# Study Questions on a Binder for HsaB

The target is HsaB, the reductase subunit of a flavin-dependent monooxygenase from Actinomycetes.

Target sequence: MSSTNLRAVLAQWATGVVVVTTIRDDGGRHGMTASSFTSVALDPPLVSISLTTASTTCRLIRRSGVFAINVLGHDHEEIGRRFATASGDPAARFALGDWDTAPSGAAILTDAVAWLDCAVAACHPAGDHTIVLGLVQDAARPRPAPPLIYHDRTYHEGIAR

Starting binder: RTLADHLNSPDVPQDERIRDQLAFFKALKEGYGDDQAKIREIFARFREVMSERGAREALEWAREAMVEARAALEEKEARQ

This is the structural model for those sequences.
């Protein structure tokens, strides 16, 4: 099976959209859009995210030991696109949206549908990716809003039935 | 060496470490809740100890920091 065919098949699995944030080596902010976020357990409160091992995001998370998950609402499509690109000044990404700083030092989106502030609990290599297990140390639901949905490589609004 | 490298070292069972870290985070929030700068400073120190001395030493350090956080809460409540 070609990687192109597998990608098309996997794209049929609908997900939410998050911006994963962490701390740069100089103390600054880093963030990247992802759709690989998953809850793992409630007790203890564990989540996971899978990242390309060679990515700057994975490197910084492994070095800092912290990350935050910012769950995007339907009205955050532009934020999702901004943080998904590798081009441009990384600091300029944070000019879009209103960001605060979590207890870990990671950036949190003040109007996210939810955010979770995590300490790295473990890292598990898997092929060219690393599964990062996070211990949730703080979390909030700043506002009720329909989620931003990623399906078939396209952003959608979640609609309750 | 990265924090993740210390976490992959088995000097403390994972379940014990997670339970103790969670208690530590809760104590910081209770003791210093409105002082986010203080909480970030303490987390940074915890990460430094873990990076330099490993998870066992970091958790021992965290237990002492919990005592200080609880004392800060008691002092704050006594002044009300």
């Amino acid at each position: 099976m070609s990687s192109t065919n597998l990608r098309a098949v996997l794209a049929q699995w609908a997900t939410g959209v998050v911006v994963v944030t962490t701390i740069r080596d100089d103390g600054g902010r880093h963030g990247m859009t992802a759709s690989s976020f998953t809850s793992v357990a409630l007790d203890p409160p564990l989540v996971s995210i899978s990242l390309t091992t060679a990515s700057t995001t994975c490197r910084l998370i492994r070095r800092s030991g912290v990350f935050a998950i910012n769950v995007l609402g339907h009205d955050h499509e532009e934020i999702g696109r901004r943080f998904a690109t590798a081009s441009g000044d990384p600091a300029a990404r944070f000019a879009l949206g209103d960001w605060d700083t979590a207890p870990s030092g990671a950036a949190i989106l003040t109007d996210a549908v939810a955010w979770l502030d995590c300490a790295v609990a473990a890292c598990h290599p898997a092929g060219d990716h690393t599964i990062v297990l996070g211990l949730v140390q703080d979390a909030a639901r700043p506002r009720p809003a329909p989620p931003l949905i990623y399906h078939d490589r396209t952003y959608h609004e979640g609609i309750a039935r | 060496r990265t924090l993740a490298d210390h976490l992959n070292s088995p000097d403390v069972p994972q379940d014990e470490r997670i339970r103790d870290q969670l208690a530590f985070f809760k104590a910081l929030k209770e003791g210093y809740g409105d002082d986010q700068a203080k909480i970030r400073e303490i987390f940074a120190r915890f990460r430094e100890v873990m990076s330099e001395r490993g998870a066992r030493e970091a958790l021992e350090w965290a237990r002492e920091a919990m005592v200080e956080a609880r004392a800060a809460l008691e002092e704050k409540e006594a002044r009300q």

All structures here are computer models, and every verdict on binding is a prediction drawn from those modelled interfaces, not a measurement.

## Leu3 and the inner face of helix 2

Which better describes the variant with lysine in place of Leu3, in helix 1, and leucine in place of Phe25, in helix 2: a stronger predicted binder than the running best, which is for now the starting design, or a weaker one?

A far weaker one, by prediction, so the starting design stays the running best. Leu3 lies against the target's Ser64 and Gly65, while Phe25 covers Ala119 and Gln137. With both substitutions, the model no longer places either residue with confidence. Lysine probably suits position 3 badly because it swaps a greasy side chain for a positive charge close to the target's own Arg62 and Arg63. How much Leu25 contributes cannot be separated.

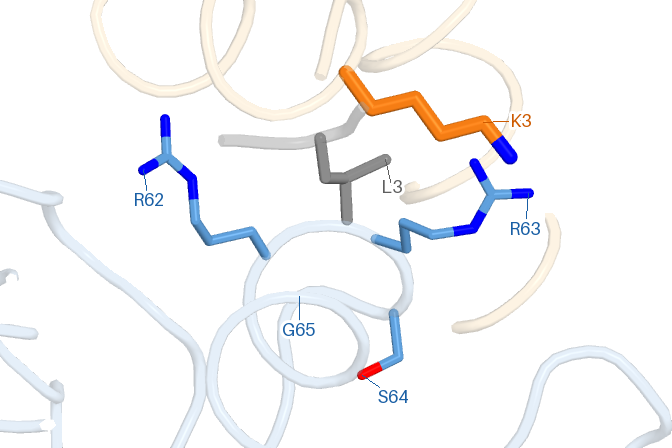
Lysine (orange) in place of the binder's Leu3 (gray), with the target's Arg62, Arg63, Ser64 and Gly65 in blue. The close-ups each come from a single predicted structure, whose polar contacts are dashed; the discussion ignores those that don't recur across predictions.

Say whether isoleucine in place of Gln21, tyrosine in place of Phe25 and lysine in place of Arg47 together hurt or help the binder's predicted binding to the target.

They hurt, and the predicted loss is large; the starting design remains the running best. Gln21, in helix 2, makes only light contact with Ala119 and Leu135. Phe25 lies on Ala119 and Gln137. Arg47, in helix 3, rests on Val66, and its side chain hydrogen-bonds to the backbone of Ser104. None of the three replacements is placed reliably. The contacts do not explain so large a drop: tyrosine keeps the aromatic ring and lysine keeps the positive charge, and nothing here shows which substitution is to blame.

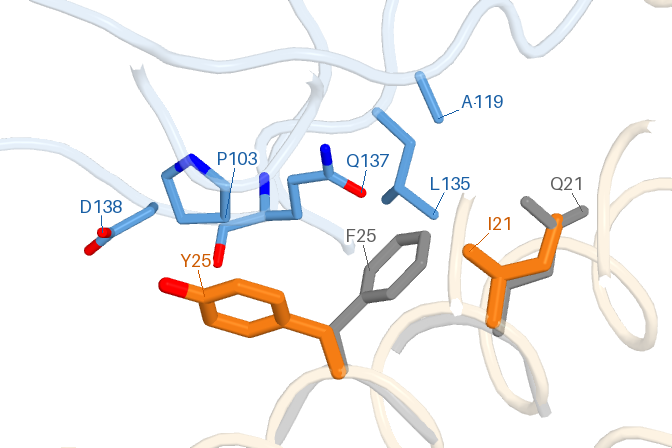
Tyrosine in place of Phe25 and isoleucine in place of Gln21, laid onto the earlier design's pose, with the target's Pro103, Ala119, Leu135, Gln137 and Asp138.

Suppose isoleucine in place of Gln14 and tyrosine in place of Arg17, both in helix 2, were present. Would this binder be predicted to become a poorer binder of the target?

Yes, a poorer one, so neither substitution is kept. In the running best, Gln14 lightly touches Ala121, Ala122 and Leu133, and the side chain of Arg17 hydrogen-bonds to the backbone of Ala121. The model gives no dependable position for either new side chain. Isoleucine cannot hydrogen-bond through its side chain as glutamine can, which may matter, but the pair was changed together and the cause stays open.

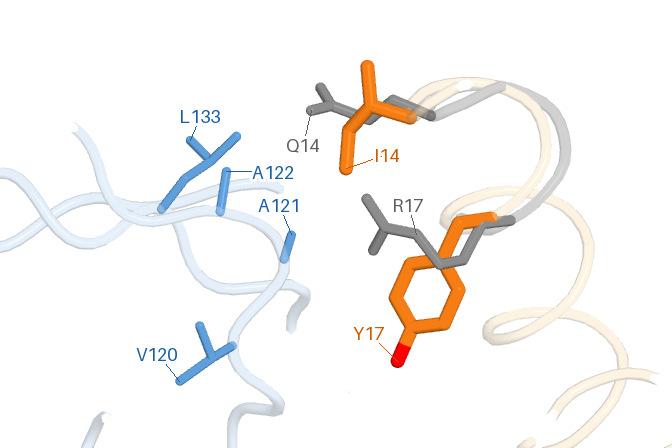
Isoleucine in place of Gln14 and tyrosine in place of Arg17, with the target's Val120, Ala121, Ala122 and Leu133.

Is it true, as my colleague thinks, that the variant with asparagine in place of Leu3 and isoleucine in place of Gln21 is predicted to bind the target more poorly than the running best? I would value your opinion.

Yes, your colleague is right, and the predicted gap is large. The starting design still leads. Leu3's packing on Ser64 and Gly65 is no longer reliably modelled, nor is the light touch of residue 21 on Ala119 and Leu135. Asparagine is polar and uncharged, so repulsion between charges cannot be the problem here. A likelier reason is the loss of leucine's greasy surface, though Ile21 may share the blame.

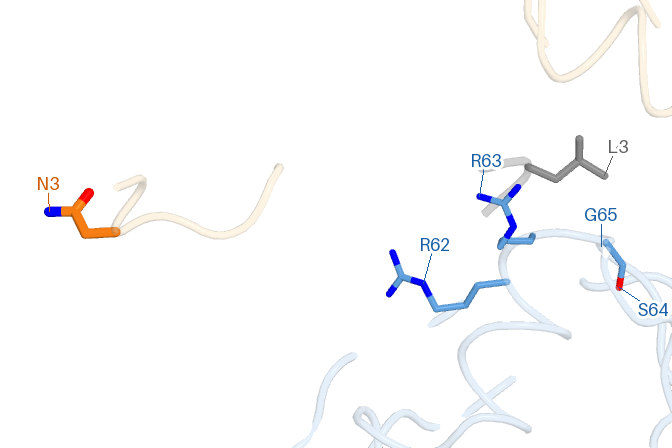
Asparagine in place of Leu3, laid onto the earlier design's pose, with the target's Arg62, Arg63, Ser64 and Gly65.

## Ile18, Phe25 and the target's nonpolar patch

Would lysine in place of Ile18, in helix 2, and leucine in place of Gln36, in helix 3, help or hurt the predicted interaction with the target?

Hurt, and badly, according to the prediction; the starting design is retained. Ile18 packs among Pro44, Ala121 and Leu135, all nonpolar. Gln36 only grazes Pro103. In the variant, neither position has a trustworthy arrangement. The probable reason is that Lys18 brings a charge into a greasy setting, but Leu36 changed at the same time and its share is unknown.

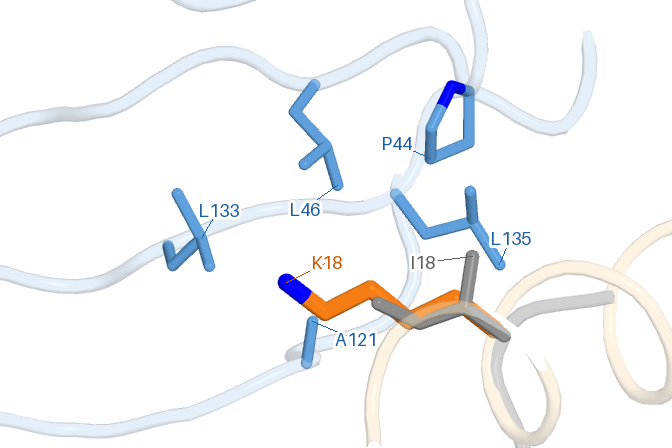
Lysine in place of Ile18, laid onto the earlier design's pose, with the target's Pro44, Leu46, Ala121, Leu133 and Leu135.

Which better describes the variant with leucine in place of Phe25 and lysine in place of Arg40: a stronger predicted binder than the running best, or a weaker one?

A weaker one, as modelled, so the running best does not change. Phe25 covers Ala119 and Gln137, and Arg40, in helix 3, lies along Thr101 and Pro103. Confidence in both placements disappears. Leucine is smaller than phenylalanine and has no aromatic ring, so it plausibly covers less of the target. Lysine keeps arginine's charge, and its part in the loss is unclear.

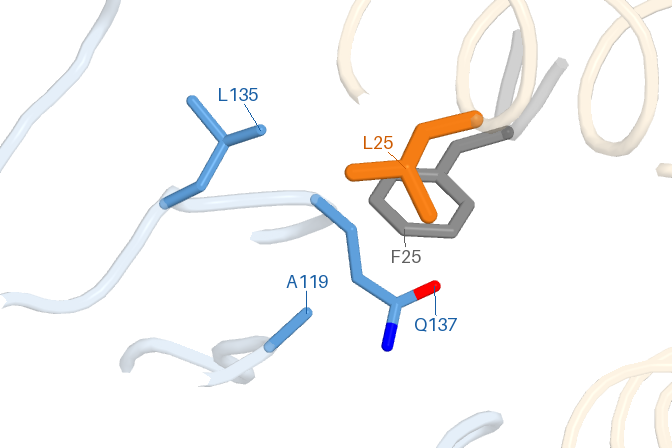
Leucine in place of Phe25, with the target's Ala119, Leu135 and Gln137.

## The binder's first residues and Arg62

Say whether isoleucine in place of Thr2, in the opening loop, and arginine in place of Lys29, in helix 2, hurt or help the binder's predicted binding to the target.

Neither; predicted binding is about level, and the starting design is kept. Thr2 rests on Arg63, whereas Ile2 rests on the neighbouring Arg62. Lys29 forms a salt bridge with Asp138, whereas the side chain of Arg29 hydrogen-bonds to the backbone of Gln137. Each position trades one contact for another, which may be why the balance barely moves.

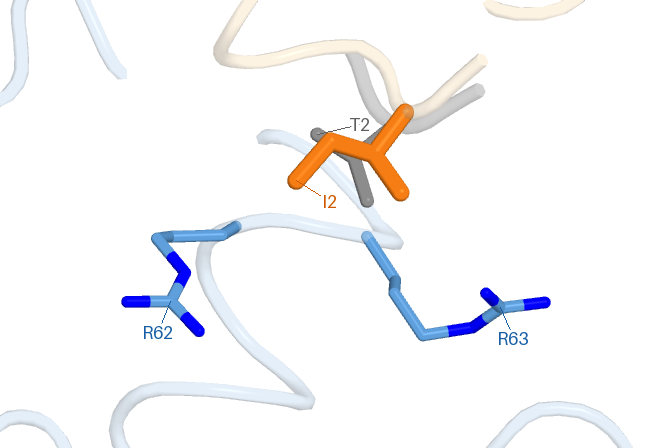
Isoleucine in place of Thr2, with the target's Arg62 and Arg63.

Suppose glutamate in place of Ala4, in helix 1, and isoleucine in place of Arg17, in helix 2, were present. Would this binder be predicted to become a poorer binder of the target?

No, about as good as before, and the substitutions are not carried forward. Ala4 packs on Arg62 and shares a backbone-to-backbone hydrogen bond with it. Glu4 forms a salt bridge with Arg62 instead, as opposite charges allow, and also reaches Cys123. Ile17 gives up arginine's hydrogen bond to the backbone of Ala121 and finds no lasting partner. Elsewhere, Asn8 gains a hydrogen bond to the backbone of Cys123, while Thr2 and Leu3 lose their packing on Arg63 and Gly65. The gains and losses seem to offset each other.

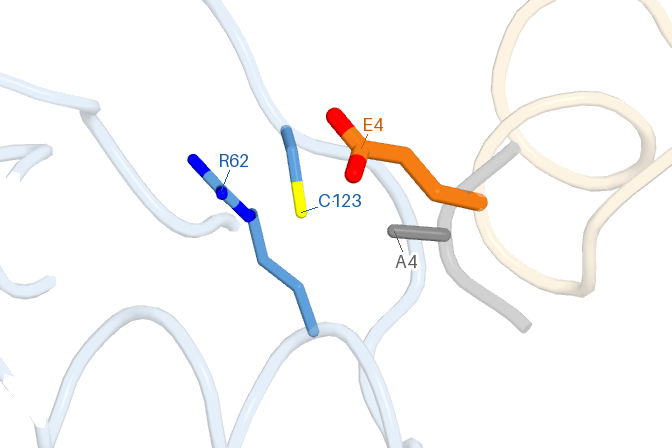
Glutamate in place of Ala4, with the target's Arg62 and Cys123.

Is it true, as my colleague thinks, that the variant with glutamine in place of Ala4 and tryptophan in place of Leu22, in helix 2, is predicted to bind the target more poorly than the running best? I would value your opinion.

No, predicted binding is comparable, and the starting design stays in place. Gln4 hydrogen-bonds to Arg62 and also meets Cys123. Leu22 packs on Pro45; the larger Trp22 spreads over Pro44, Pro45 and Leu135. Yet Ile18 loses Leu135, and Thr2 and Leu3 again let go of Arg63 and Gly65. The wider reach of tryptophan is probably paid for by its neighbours.

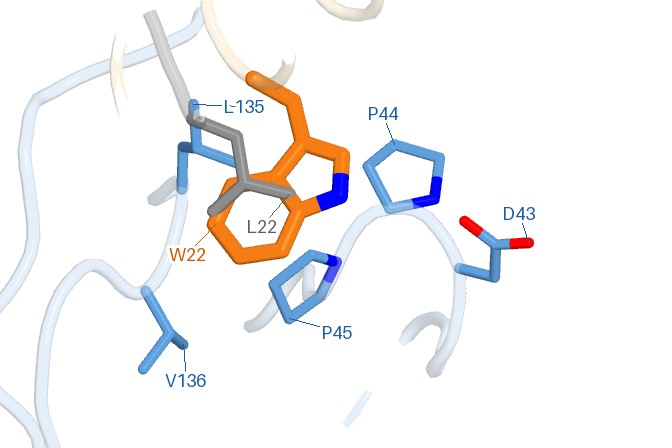
Tryptophan in place of Leu22, with the target's Asp43, Pro44, Pro45, Leu135 and Val136.

## Helix 3 over Pro103

Would asparagine in place of Lys29, leucine in place of Arg40 and leucine in place of Phe43 help or hurt the predicted interaction with the target?

Hurt, by prediction, so the starting design is still the one to beat. Lys29 has its salt bridge with Asp138, Arg40 packs on Thr101 and Pro103, and Phe43 lies over Pro103, Ser104 and Gln137. None of the replacements settles into a clear position. Asparagine has no charge to pair with Asp138, and Leu43 has no ring; either could contribute, but three substitutions at once leave the cause undecided.

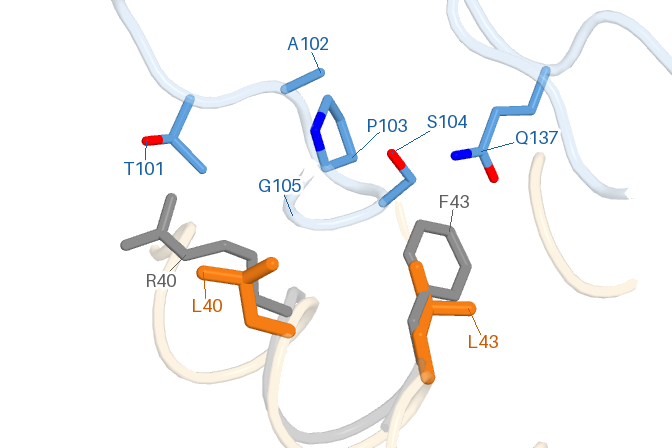
Leucine in place of Arg40 and leucine in place of Phe43, with the target's Thr101, Ala102, Pro103, Ser104, Gly105 and Gln137.

## Helix 1 on Val120, helix 3 on the loop

Which better describes the variant with isoleucine in place of Leu7, in helix 1, and methionine in place of Gln21, in helix 2: a stronger predicted binder than the running best, or a weaker one?

A stronger one, as predicted, and it becomes the running best. Leu7 packs on Val120; Ile7 packs on both Val120 and Ala121. Met21 still touches its surroundings only lightly, now including Val120. Nearby, Asn8 packs on Cys123 and hydrogen-bonds to its backbone. Greasy side chains suit this nonpolar strand, a likely reason for the gain, though the two substitutions are not tested apart.

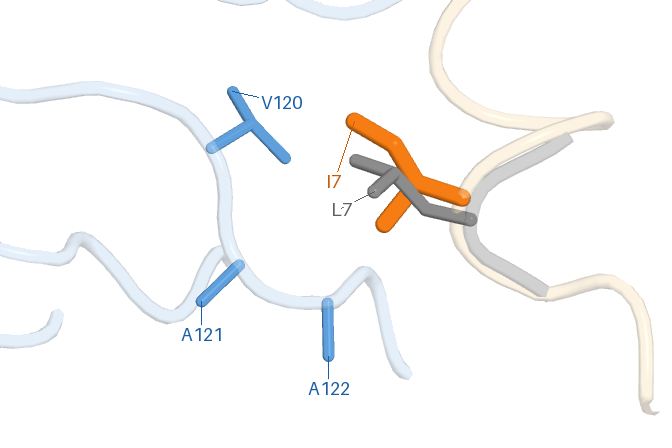
Isoleucine in place of Leu7, with the target's Val120, Ala121 and Ala122.

Say whether leucine in place of Gln36 and tyrosine in place of Phe43, both in helix 3, hurt or help the binder's predicted binding to the target.

They help, in the model's estimate, and both join the running best. Leu36 grazes Pro103 just as glutamine did. Phe43 sits on Val66 and Ser104 in this running best; Tyr43 keeps both and adds Gln137. The side chain of Arg40 also gains a hydrogen bond to the backbone of Thr101. Tyrosine retains the ring and adds a polar group, which may suit this mixed surface.

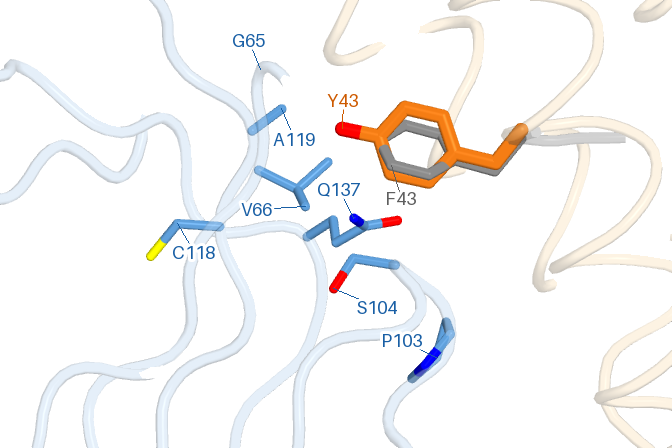
Tyrosine in place of Phe43, with the target's Gly65, Val66, Pro103, Ser104, Cys118, Ala119 and Gln137.

Suppose tryptophan in place of Ile7 and glutamine in place of Arg40 were present. Would this binder be predicted to become a poorer binder of the target?

Yes, a poorer one, so Ile7 and Arg40 both stay. Trp7 still packs on Val120 but exchanges Ala121 for Gly65. Arg40 hydrogen-bonds to the backbones of Thr101 and Ala102 and packs on Thr101 and Pro103; Gln40 keeps only Ala102's backbone and Pro103. Glutamine is shorter and uncharged, so a weaker hold on the loop is a reasonable inference. New packing by Leu3, Ile18 and Leu36 does not make up the difference.

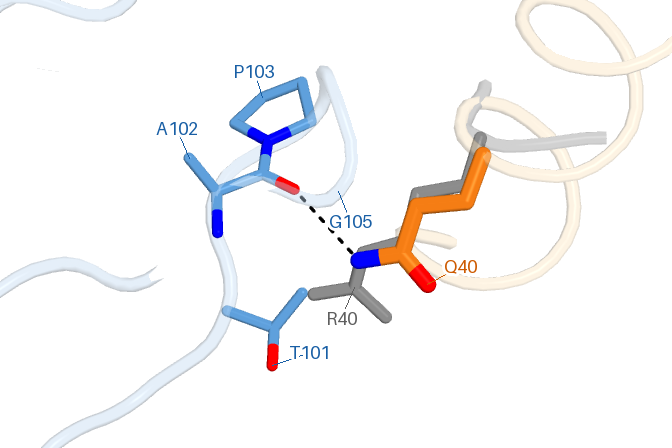
Glutamine in place of Arg40, with the target's Thr101, Ala102, Pro103 and Gly105.

## Along helix 2, from Leu22 to Gln14

Is it true, as my colleague thinks, that the variant with alanine in place of Leu22, tyrosine in place of Phe25 and leucine in place of Ile39, in helix 3, is predicted to bind the target more poorly than the running best? I would value your opinion.

No, it is predicted to bind more strongly, and all three substitutions are carried forward. Ala22 gives up Pro45 but keeps Leu135. Tyr25 holds the same three partners as phenylalanine: Ala119, Leu135 and Gln137. Leu39 loses a faint touch on Pro103. Around them, Leu36 and Tyr43 now pack on Pro103 and Arg47 on Val66, while Tyr43 leaves Val66 and Ser104. Better packing by helix 3 may account for the gain, but no single substitution can claim it. Tyr25 is clearly tolerated here, despite the poor showing of the earlier trio that contained it.

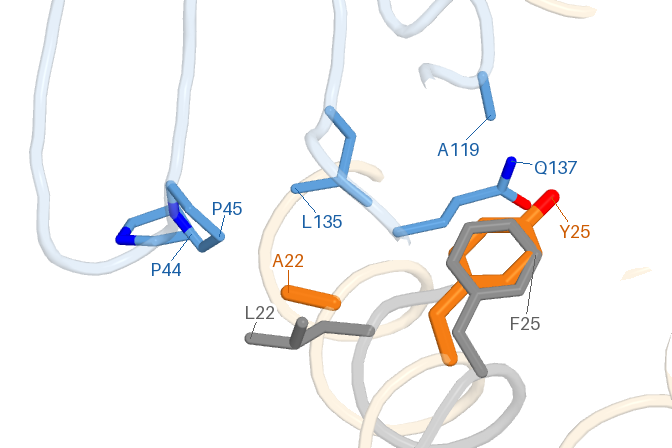
Tyrosine in place of Phe25 and alanine in place of Leu22, with the target's Pro44, Pro45, Ala119, Leu135 and Gln137.

Would glutamate in place of Gln14 and threonine in place of Ile42, in helix 3, help or hurt the predicted interaction with the target?

Help, by prediction, and both are kept. Gln14 only brushes Ala122 and His124; Glu14 hydrogen-bonds to His124. Glutamate's negative charge is a natural match for histidine, which can carry a positive one, so this is the likelier source of the gain. Position 42 has no steady contact with the target before or after. Ile18 loses its packing on Pro44, evidently without outweighing the benefit.

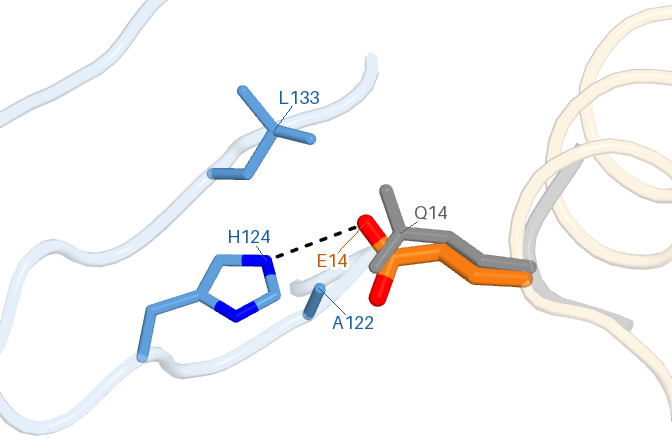
Glutamate in place of Gln14, with the target's Ala122, His124 and Leu133.

This last design is the best overall, and its predicted binding is far stronger than that of the starting design.

Best design: RTLADHINSPDVPEDERIRDMAAFYKALKEGYGDDLAKLRETYARFREVMSERGAREALEWAREAMVEARAALEEKEARQ

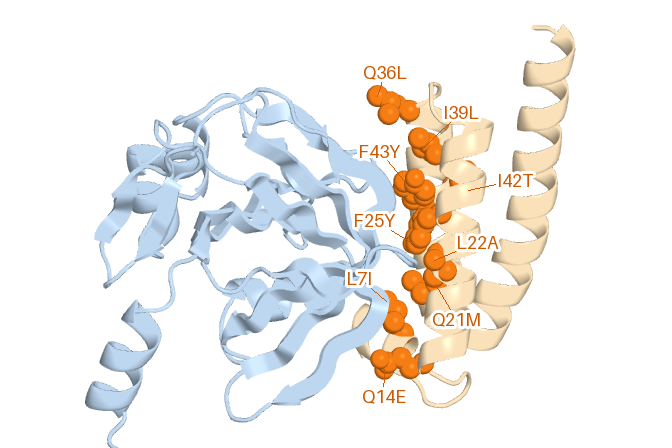
The whole final complex, with the target in pale blue, the binder in pale orange, and the side chains that differ from the start shown as orange spheres.

## What this target wants from a binder

The predictions favor a greasy contact wherever the target is nonpolar. Ile7 on Val120 and Ala121 and Ile18 on Leu46 and Ala121 fill that role, and Leu3 does similar work on Gly65. Polar or charged replacements at positions 3 and 18 coincide with large predicted losses, though always alongside another substitution. At position 22, small alanine appears in a better design, while bulky tryptophan brings no net gain.

Positions 25 and 43 seem to want an aromatic ring near Gln137. Tyrosine serves at both in the best design, and leucine appears only in weaker ones.

Polar side chains pay where they have a definite partner: Asn8 at the backbone of Cys123, Glu14 at His124, Lys29 at Asp138, and Arg40 at the backbone of Thr101. Every replacement tried for Arg40 accompanies a weaker prediction, so keeping it looks prudent. Other positions are more forgiving. Ala4 can become glutamate or glutamine, and Lys29 can become arginine, with little predicted change. Arg17 bonds to the backbone of Ala121, yet a design without it held level.

What to avoid, then, is charge in the greasy patch, loss of the rings, and extra bulk that costs neighbouring contacts. Since most substitutions were made together, these are leanings rather than rules.